# Mutational analysis of a nanobody against a DUF2442 domain-containing protein

The target was a DUF2442 domain-containing protein from Actinomycetota.

Target sequence: MRSTPLLVSATPTEGYGVHVVFEDGTAGDVDLSYLPDRGGVFAPLQDEEYFGRLRADAEAGTIVWPNDADIAPETLYAHARGRQAATA

Starting nanobody, numbered sequentially along the chain: QVQLVESGGRLVQTGGSLRLSCAASGDTDNIAKMGWFRQAPGKEREFVAAIRIFSRITYYADSVAGRFTISRDNAKNTVALQMNSLKPEDTAIYYCAAKVARPDGDAYDYWGQGTQVTVSS

A model of the two together, with the target as the first chain:
């Protein structure tokens, strides 16, 4: 199985929504509202302003928050593909 | 507090393989990354490999890429370092390290006591 394409960009939308674009052109809006409830490294995400400080980290190939919490890129990619084809 | 315990270091011959293990215990809920560092006599400690706990994304020093593999055991807060094609220059004390999730540092917060790896020619 080939690895997940690299994440190119991640832009907060509303609430816990993020618009993601991968290097293979896959794009979509993903809802990450489930993350704050996991606690541990994700507990600070209960603050939506802090959630919005996410970035697409080129070295990691996924979303990373300032406290170095991240998510599996294959989870993010699967959520992006579960939506209608990219709005382009 | 987090305690890290390494195991698996021993004497092997050039070309051989070893597997190191590091077990984390204590307040492990906030660990974001674990890794391996090594220090040979008279040299500075150098990075070897790291793994992000949740994403499982891995990083390797150029000197070990393709020969070493870091992995995480799903059932425990343990990481392993599989070392293949060992060379005499891999001889060092190998330290496990853990970084907690916090915004103000890229330094590793907790360190094990180290395990000796010796590669004979």
């Amino acid at each position: 199985m080939r690895s997940t394409p690299l994440l190119v960009s991640a832009t907060p939308t509303e609430g816990y929504g993020v618009h993601v674009v991968f290097e293979d052109g896959t794009a979509g809006d993903v809802d990450l509202s489930y993350l704050p409830d996991r606690g541990g490294v994700f507990a600070p995400l209960q603050d939506e302003e802090y959630f919005g400080r996410l970035r697409a980290d080129a070295e990691a190939g996924t979303i990373v928050w300032p406290n170095d919490a991240d998510i599996a890129p294959e989870t993010l990619y699967a959520h992006a593909r579960g939506r209608q084809a990219a709005t382009a | 507090q987090v305690q890290l315990v390494e195991s698996g270091g021993r004497l092997v011959q050039t070309g051989g393989s070893l597997r190191l293990s590091c077990a984390a215990s204590g307040d492990t809920d906030n660990i974001a990354k674990m890794g391996w560092f090594r220090q040979a006599p008279g040299k500075e400690r150098e990075f070897v490999a790291a793994i992000r706990i949740f994403s499982r994304i891995t990083y390797y020093a150029d000197s070990v890429a393709g020969r070493f593999t870091i992995s995480r055991d799903n059932a425990k807060n343990t990481v392993a370092l599989q070392m293949n094609s060992l060379k005499p220059e891999d001889t060092a004390i190998y330290y496990c390290a853990a970084k907690v999730a916090r915004p103000d540092g890229d330094a590793y917060d907790y360190w094990g006591q180290g395990t000796q790896v010796t590669v004979s020619s």

All structures and outcomes described here were predicted by computation, and none was tested experimentally.

## CDR2 and the middle of CDR3

With asparagine in place of Arg52, in CDR2, the nanobody was predicted to bind the target less well. Neither this mutant nor the starting design could be placed reliably on the target, so no contacts explained the difference. The starting design remained the parent, the best sequence so far and the basis of the next mutant.

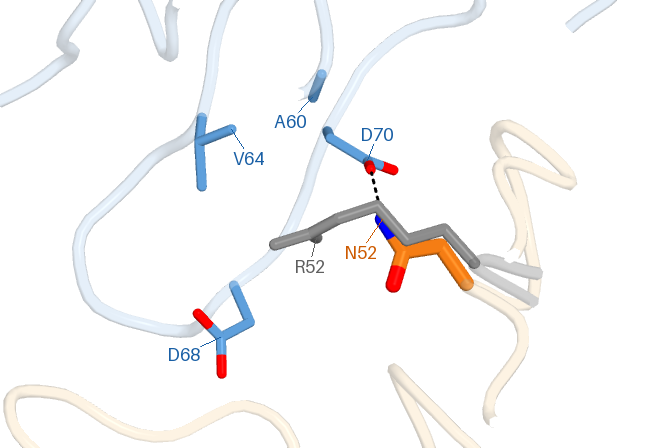
Asparagine in place of Arg52 near target Asp68 and Asp70, with the old side chain gray, the new one orange and target residues blue. Throughout, dashed lines are the polar contacts of just the one model drawn; the description keeps to bonds found in a majority of the models.

The mutant with aspartate in place of Pro103, in CDR3, was modelled as a far better binder than the parent. A well-defined complex emerged, in which Asp103 formed a hydrogen bond to target Tyr50, rested against Tyr50 and Pro66, and made a salt bridge with target Arg53. Both the new carboxylate and release from proline's backbone constraint may have helped. This mutant became the parent.

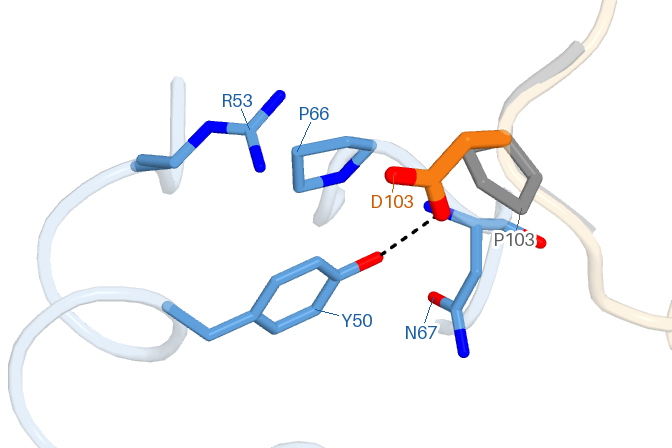
Aspartate in place of Pro103, with target Tyr50, Arg53, Pro66 and Asn67.

The next mutant combined arginine in place of Ile57, in CDR2, with lysine in place of Arg102, proline in place of Asp103 and serine in place of Ala107, in CDR3. Its predicted affinity sank far below the parent's, and its placement became uncertain. In the parent, Ile57 had touched target Ala60 and Arg102 had bonded to the backbone of target Asn67, while Ala107 had no consistent partner. Restoring Pro103 was the likeliest cause, although the mutations were not separated.

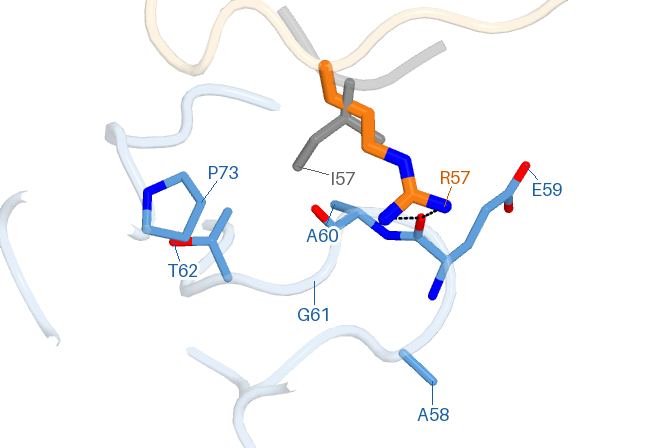
Arginine in place of Ile57, with target Glu59, Ala60 and Pro73.

## CDR2 beside target Glu59, Ala60 and Asp70

Lysine in place of Tyr59 had a negative effect on computed binding. The binder's tyrosine had lain against target Glu59, and lysine kept that contact while adding a salt bridge. A charge pair must compete with water, and this one may not have compensated for the broad, rigid surface of the aromatic ring.

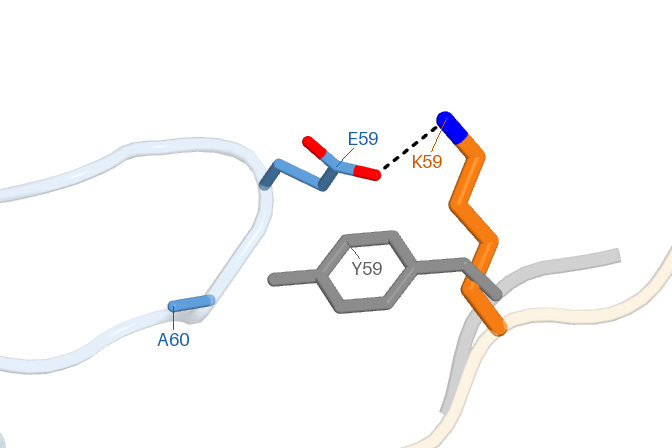
Lysine in place of binder Tyr59, with target Glu59 and Ala60.

Histidine in place of Ser55 brought a large loss of predicted affinity. The serine had formed a hydrogen bond to target Asp70, whereas the mutant had no dependable binding arrangement. An imidazole ring was probably too bulky for this close approach.

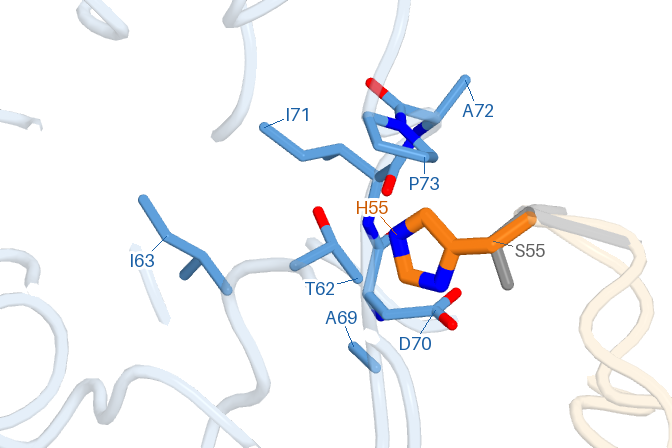
Histidine in place of Ser55, superimposed on the parent's pose, with target Asp70, Ile71 and Ala72.

With leucine in place of Ile57, the binder's modelled hold on the target was weaker. Leucine preserved the contact with target Ala60 and also reached target Pro73, so the contacts did not account for the decline.

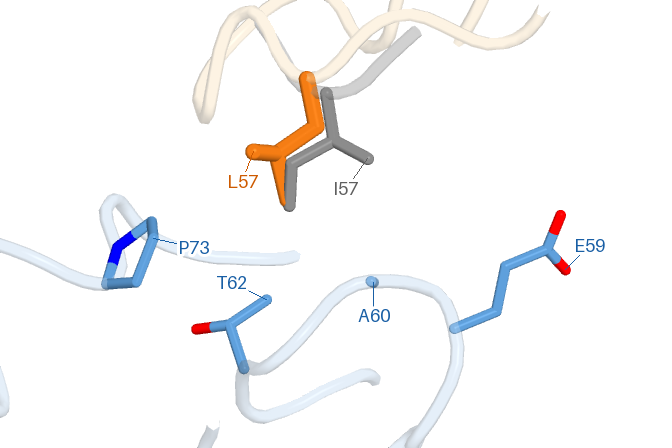
Leucine in place of Ile57, with target Ala60 and Pro73.

## CDR3 along target Pro66, Asn67 and Asp68

With asparagine in place of Lys99, the nanobody was expected to bind less well than the parent. Lysine's salt bridge to target Asp68 gave way to a glancing contact, and binder Asp106 now lay close to that same negative charge. Binder Tyr59 also lost its contact with target Glu59. The lysine may therefore have both paired with Asp68 and offset a nearby repulsion.

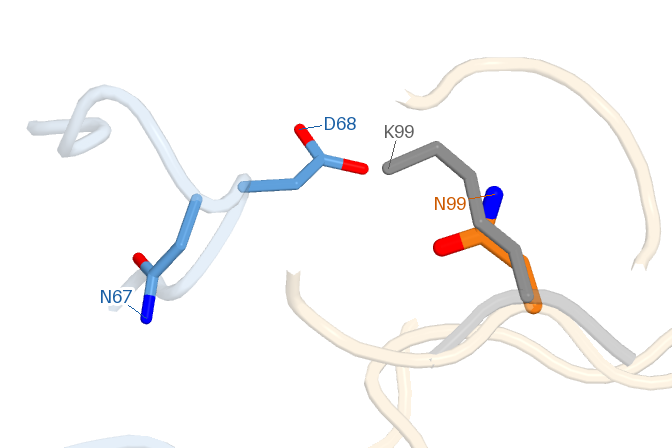
Asparagine in place of Lys99, with target Asn67 and Asp68.

Glutamine in place of Asp103 gave what was predicted to be a far worse binder. The longer, neutral side chain only brushed target Tyr50, Pro66 and Asn67, without aspartate's hydrogen bond or salt bridge. The backbone bond between binder Arg102 and target Asn67 disappeared too, suggesting that Asp103 helped to position its neighbour.

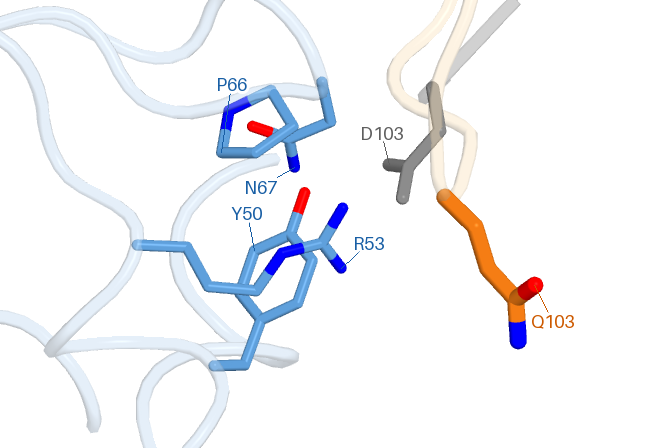
Glutamine in place of Asp103, with target Tyr50, Arg53, Pro66 and Asn67.

With arginine in place of Asp103, computed affinity fell below the parent's. Arginine merely grazed target Pro66 and Asn67, and the backbone bond of binder Arg102 was again lost. However, binder Asn30 and Lys99 settled against target Gly40 and Asp68, respectively, and binder Ala101 gained a backbone hydrogen bond to Asn67. These adjustments may explain why reversing the charge cost less than neutralizing it with glutamine.

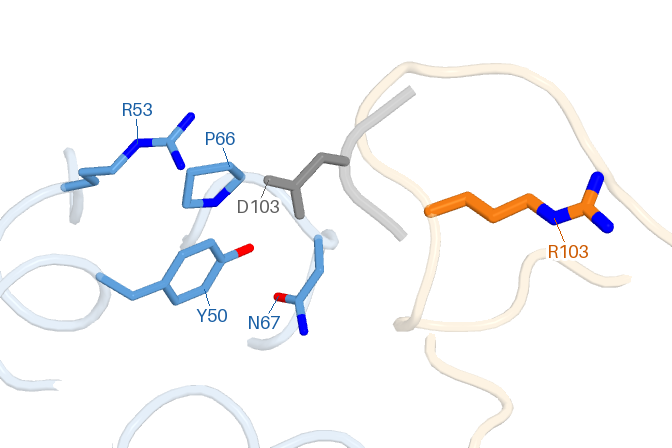
Arginine in place of Asp103, with target Tyr50, Arg53, Pro66 and Asn67.

The predicted effect of leucine in place of Arg102 on binding was strongly negative. Leucine made no lasting contact where arginine had bonded to the backbone of target Asn67, and binder Asp103 lost its interactions with target Tyr50 and Arg53. New contacts from binder Lys99, Ala101 and Asp104 to target Asp68, Asn67 and Tyr50, respectively, did not compensate. Although position 102 bonded through its main chain, its side chain apparently influenced how the loop sat.

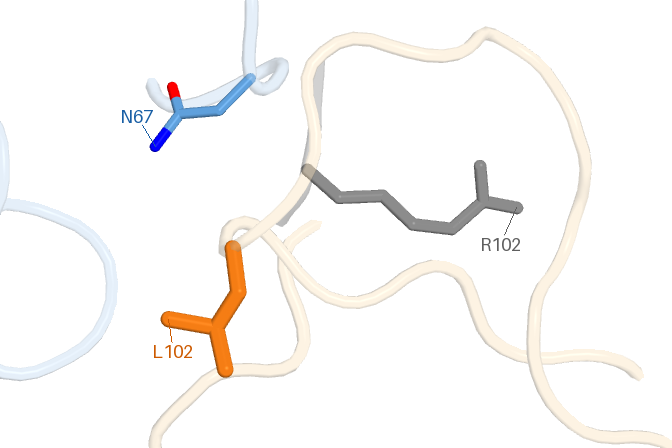
Leucine in place of Arg102, with target Asn67.

## Target Val41, Phe42 and the neighbouring aspartates

One mutant carried phenylalanine in place of Arg52, methionine in place of Phe54 and tryptophan in place of Ser55, all in CDR2, together with proline in place of Arg102. It showed a large loss of predicted affinity and could not be positioned reliably. In the parent, Arg52 had formed salt bridges with target Asp68 and Asp70, and Phe54 had rested on target Val41 and Phe42. Lost charge, altered packing, crowding at position 55 and a constrained CDR3 backbone could each have contributed.

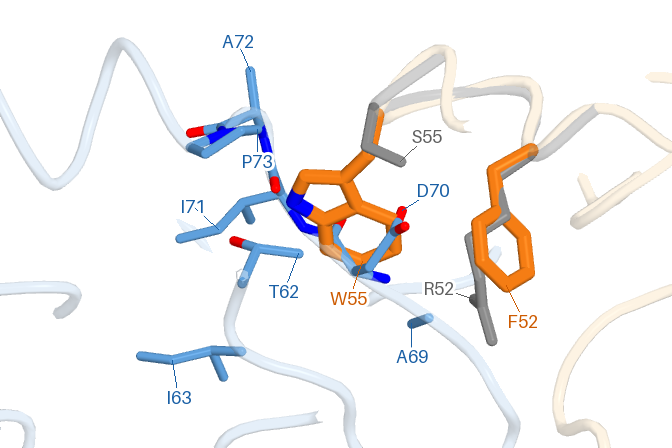
Tryptophan in place of Ser55 and phenylalanine in place of Arg52, superimposed on the parent's pose, with target Ala69, Asp70 and Ile71.

With tryptophan in place of Phe54, the binder's computed hold was essentially unchanged. The larger ring lay against the same target residues, Val41 and Phe42, so this hydrophobic patch seemed to accept either aromatic group. The parent kept phenylalanine.

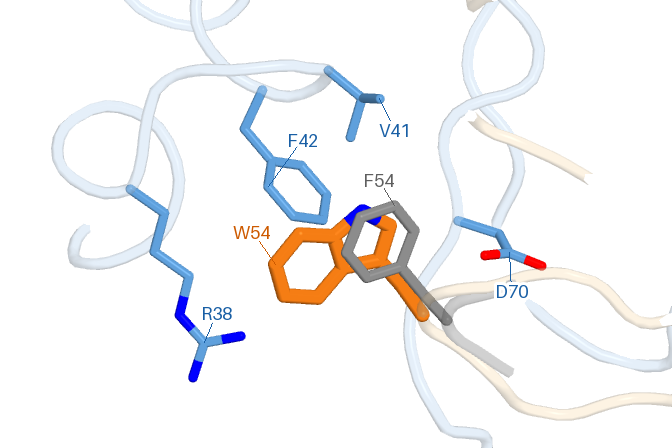
Tryptophan in place of Phe54, with target Val41 and Phe42.

With glutamine in place of Arg52, the nanobody was predicted to bind more weakly. Glutamine retained the hydrogen bond to the backbone of target Asp68 and formed hydrogen bonds to Asp68 and Asp70, but both salt bridges were gone. Neutral bonds appeared to be an incomplete substitute for positive charge, consistent with the earlier asparagine mutant at this position.

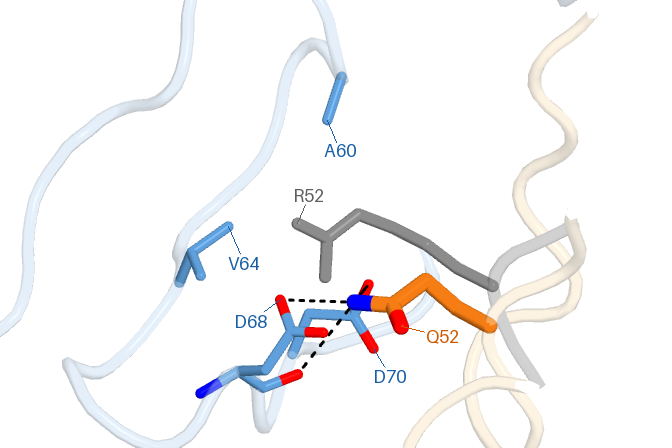
Glutamine in place of Arg52, with target Val64, Asp68 and Asp70.

Isoleucine in place of Phe54, glutamate in place of Ile57, tyrosine in place of Lys99 and glycine in place of Ala101 together produced a far worse predicted binder. No trustworthy complex was obtained. The mutations altered residues that had touched target Val41, Phe42, Ala60 and Asn67, removed a positive partner for Asp68, and added an acid opposite an acidic surface. Their individual contributions could not be resolved.

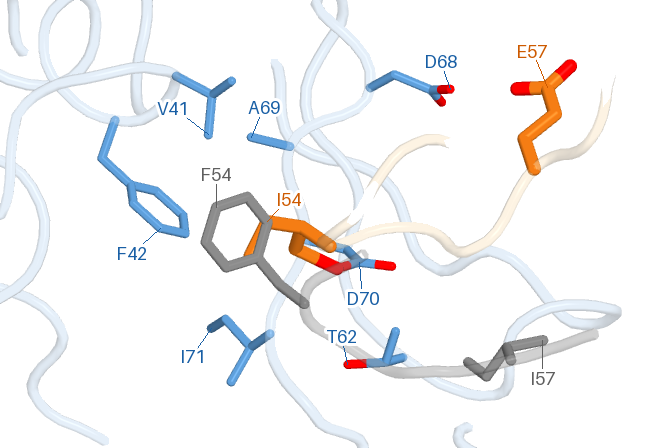
Isoleucine in place of Phe54 and glutamate in place of Ile57, with target Val41, Phe42, Asp68 and Asp70.

## CDR1 beside target Gly40, Val41 and Asp68

With aspartate in place of Asn30, expected affinity stayed about level with the parent's. Both residues only skimmed target Gly40 and Val41. Binder Ala32 lost its contact with target Asp68, and binder Asp103 its salt bridge with target Arg53, suggesting that this bridge was not the main source of Asp103's value. The mutation was not retained.

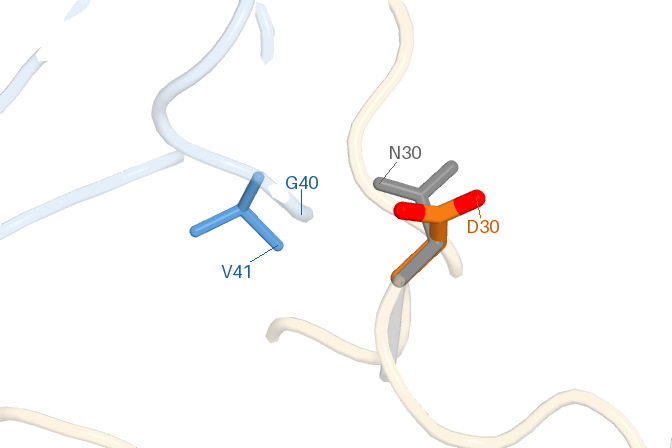
Aspartate in place of Asn30, with target Gly40 and Val41.

Arginine in place of Lys33 had a positive effect on modelled binding. Lysine had scarcely reached target Asp68, whereas arginine formed a salt bridge with it. Because the charge was unchanged, the benefit probably arose from the reach and geometry of the guanidinium group. This mutant, carrying Arg33 and Asp103, became the parent.

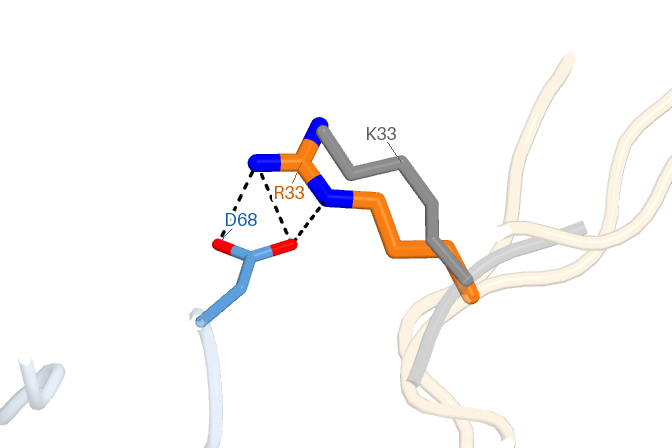
Arginine in place of Lys33, with target Asp68.

## Main-chain and side-chain contacts across the loops

Glycine in place of Ser55, in CDR2, left predicted affinity roughly equal to the parent's. The side-chain hydrogen bond to target Asp70 vanished, as did the salt bridge from binder Asp103 to target Arg53, but a backbone hydrogen bond to Asp70 persisted. Small size thus seemed more important here than the hydroxyl group. The parent was unchanged.

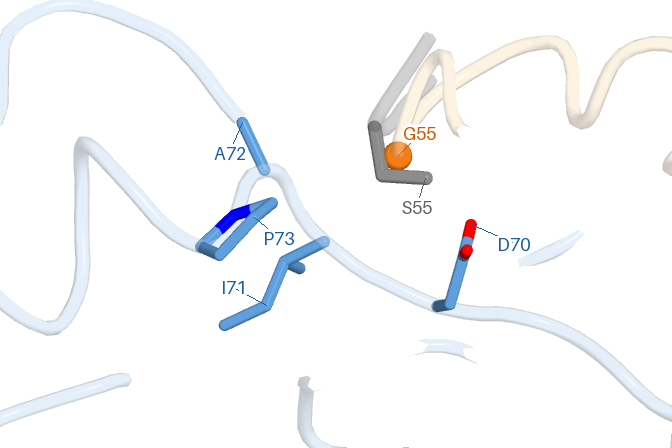
Glycine in place of Ser55, with target Asp70, Ile71, Ala72 and Pro73.

With asparagine in place of Val100, in CDR3, the binder's predicted hold weakened. Valine had made only marginal contact with target Asn67, and asparagine had no stable partner. So small a change explained little, although valine may have supported the loop's shape.

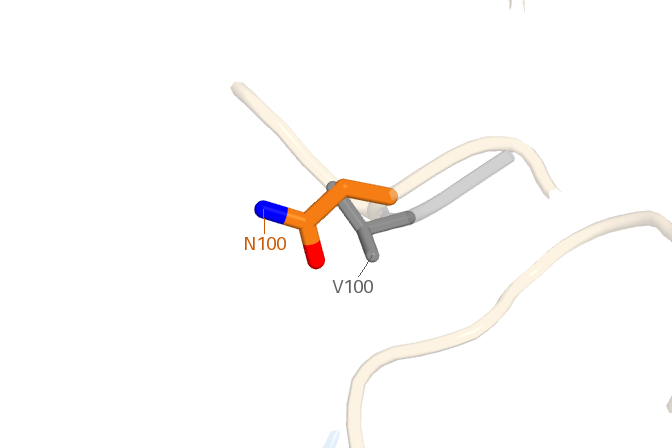
Asparagine in place of Val100, with no target residue near enough to be drawn.

With leucine in place of Asp29, glycine in place of Ser55, histidine in place of Ile57 and lysine in place of Arg102, the nanobody was predicted to bind better than the parent. In CDR1, where Asp29 had only grazed the target, Leu29 formed a main-chain hydrogen bond with target Val41, and binder Asn30 settled against target Gly40. Whereas Ile57 had touched target Ala60 and Pro73 in this parent, His57 lay against Glu59 and Ala60 and bonded to the Glu59 backbone. Gly55 and Lys102 preserved the backbone bonds to target Asp70 and Asn67. The new CDR1 and CDR2 contacts offered a plausible explanation, but no single mutation could be credited. All four were kept.

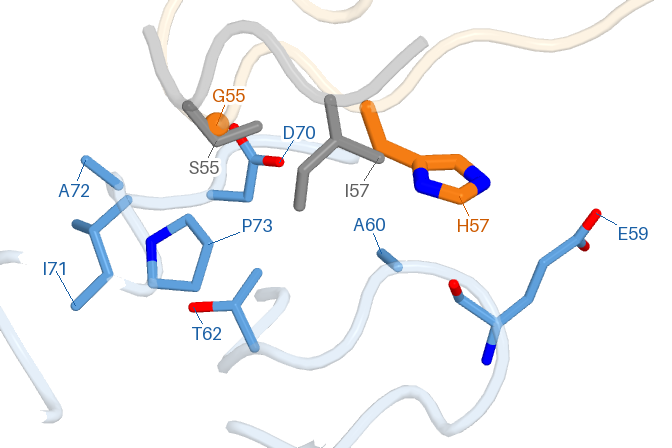
Histidine in place of Ile57 and glycine in place of Ser55, with target Glu59, Ala60, Asp70 and Pro73.

## The interface as a whole

That mutant was the best design overall, differing from the start by Leu29, Arg33, Gly55, His57, Lys102 and Asp103. Its interface was modelled with confidence, and its predicted binding was far better than that of the starting nanobody.

Final sequence: QVQLVESGGRLVQTGGSLRLSCAASGDTLNIARMGWFRQAPGKEREFVAAIRIFGRHTYYADSVAGRFTISRDNAKNTVALQMNSLKPEDTAIYYCAAKVAKDDGDAYDYWGQGTQVTVSS

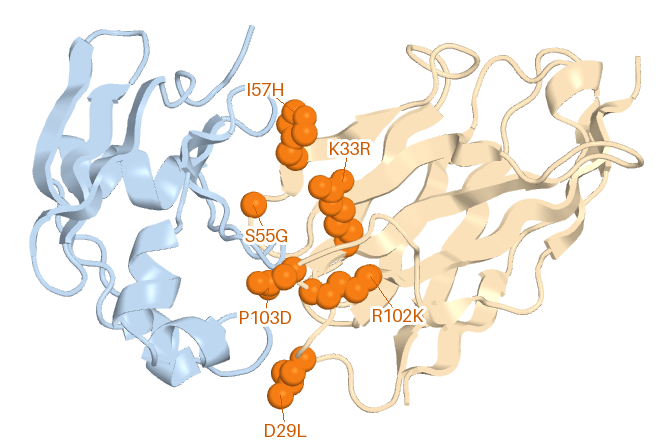
The final complex, with the target pale blue, the binder pale orange and side chains that differ from the start shown as orange spheres.

The predictions favoured positive charge around target Asp68 and Asp70, supplied by binder Arg33, Arg52 and Lys99, and an aspartate at binder position 103, facing target Tyr50, Arg53 and Pro66. They accepted phenylalanine or tryptophan at binder position 54 against target Val41 and Phe42, and serine or glycine at 55, and they preferred tyrosine to lysine at 59. A long, basic residue at binder position 102 was compatible with the backbone bond to target Asn67, while Leu29 and His57 were supported only as part of a combination.

Within the binder, the predictions argued against neutral amides at 52 and 99, bulk at 55, leucine at 57 or 102, asparagine at 100, and proline, glutamine or arginine at 103. They favoured designs that met the target's aspartates with basic side chains while keeping CDR3 seated along target Tyr50, Pro66 and Asn67.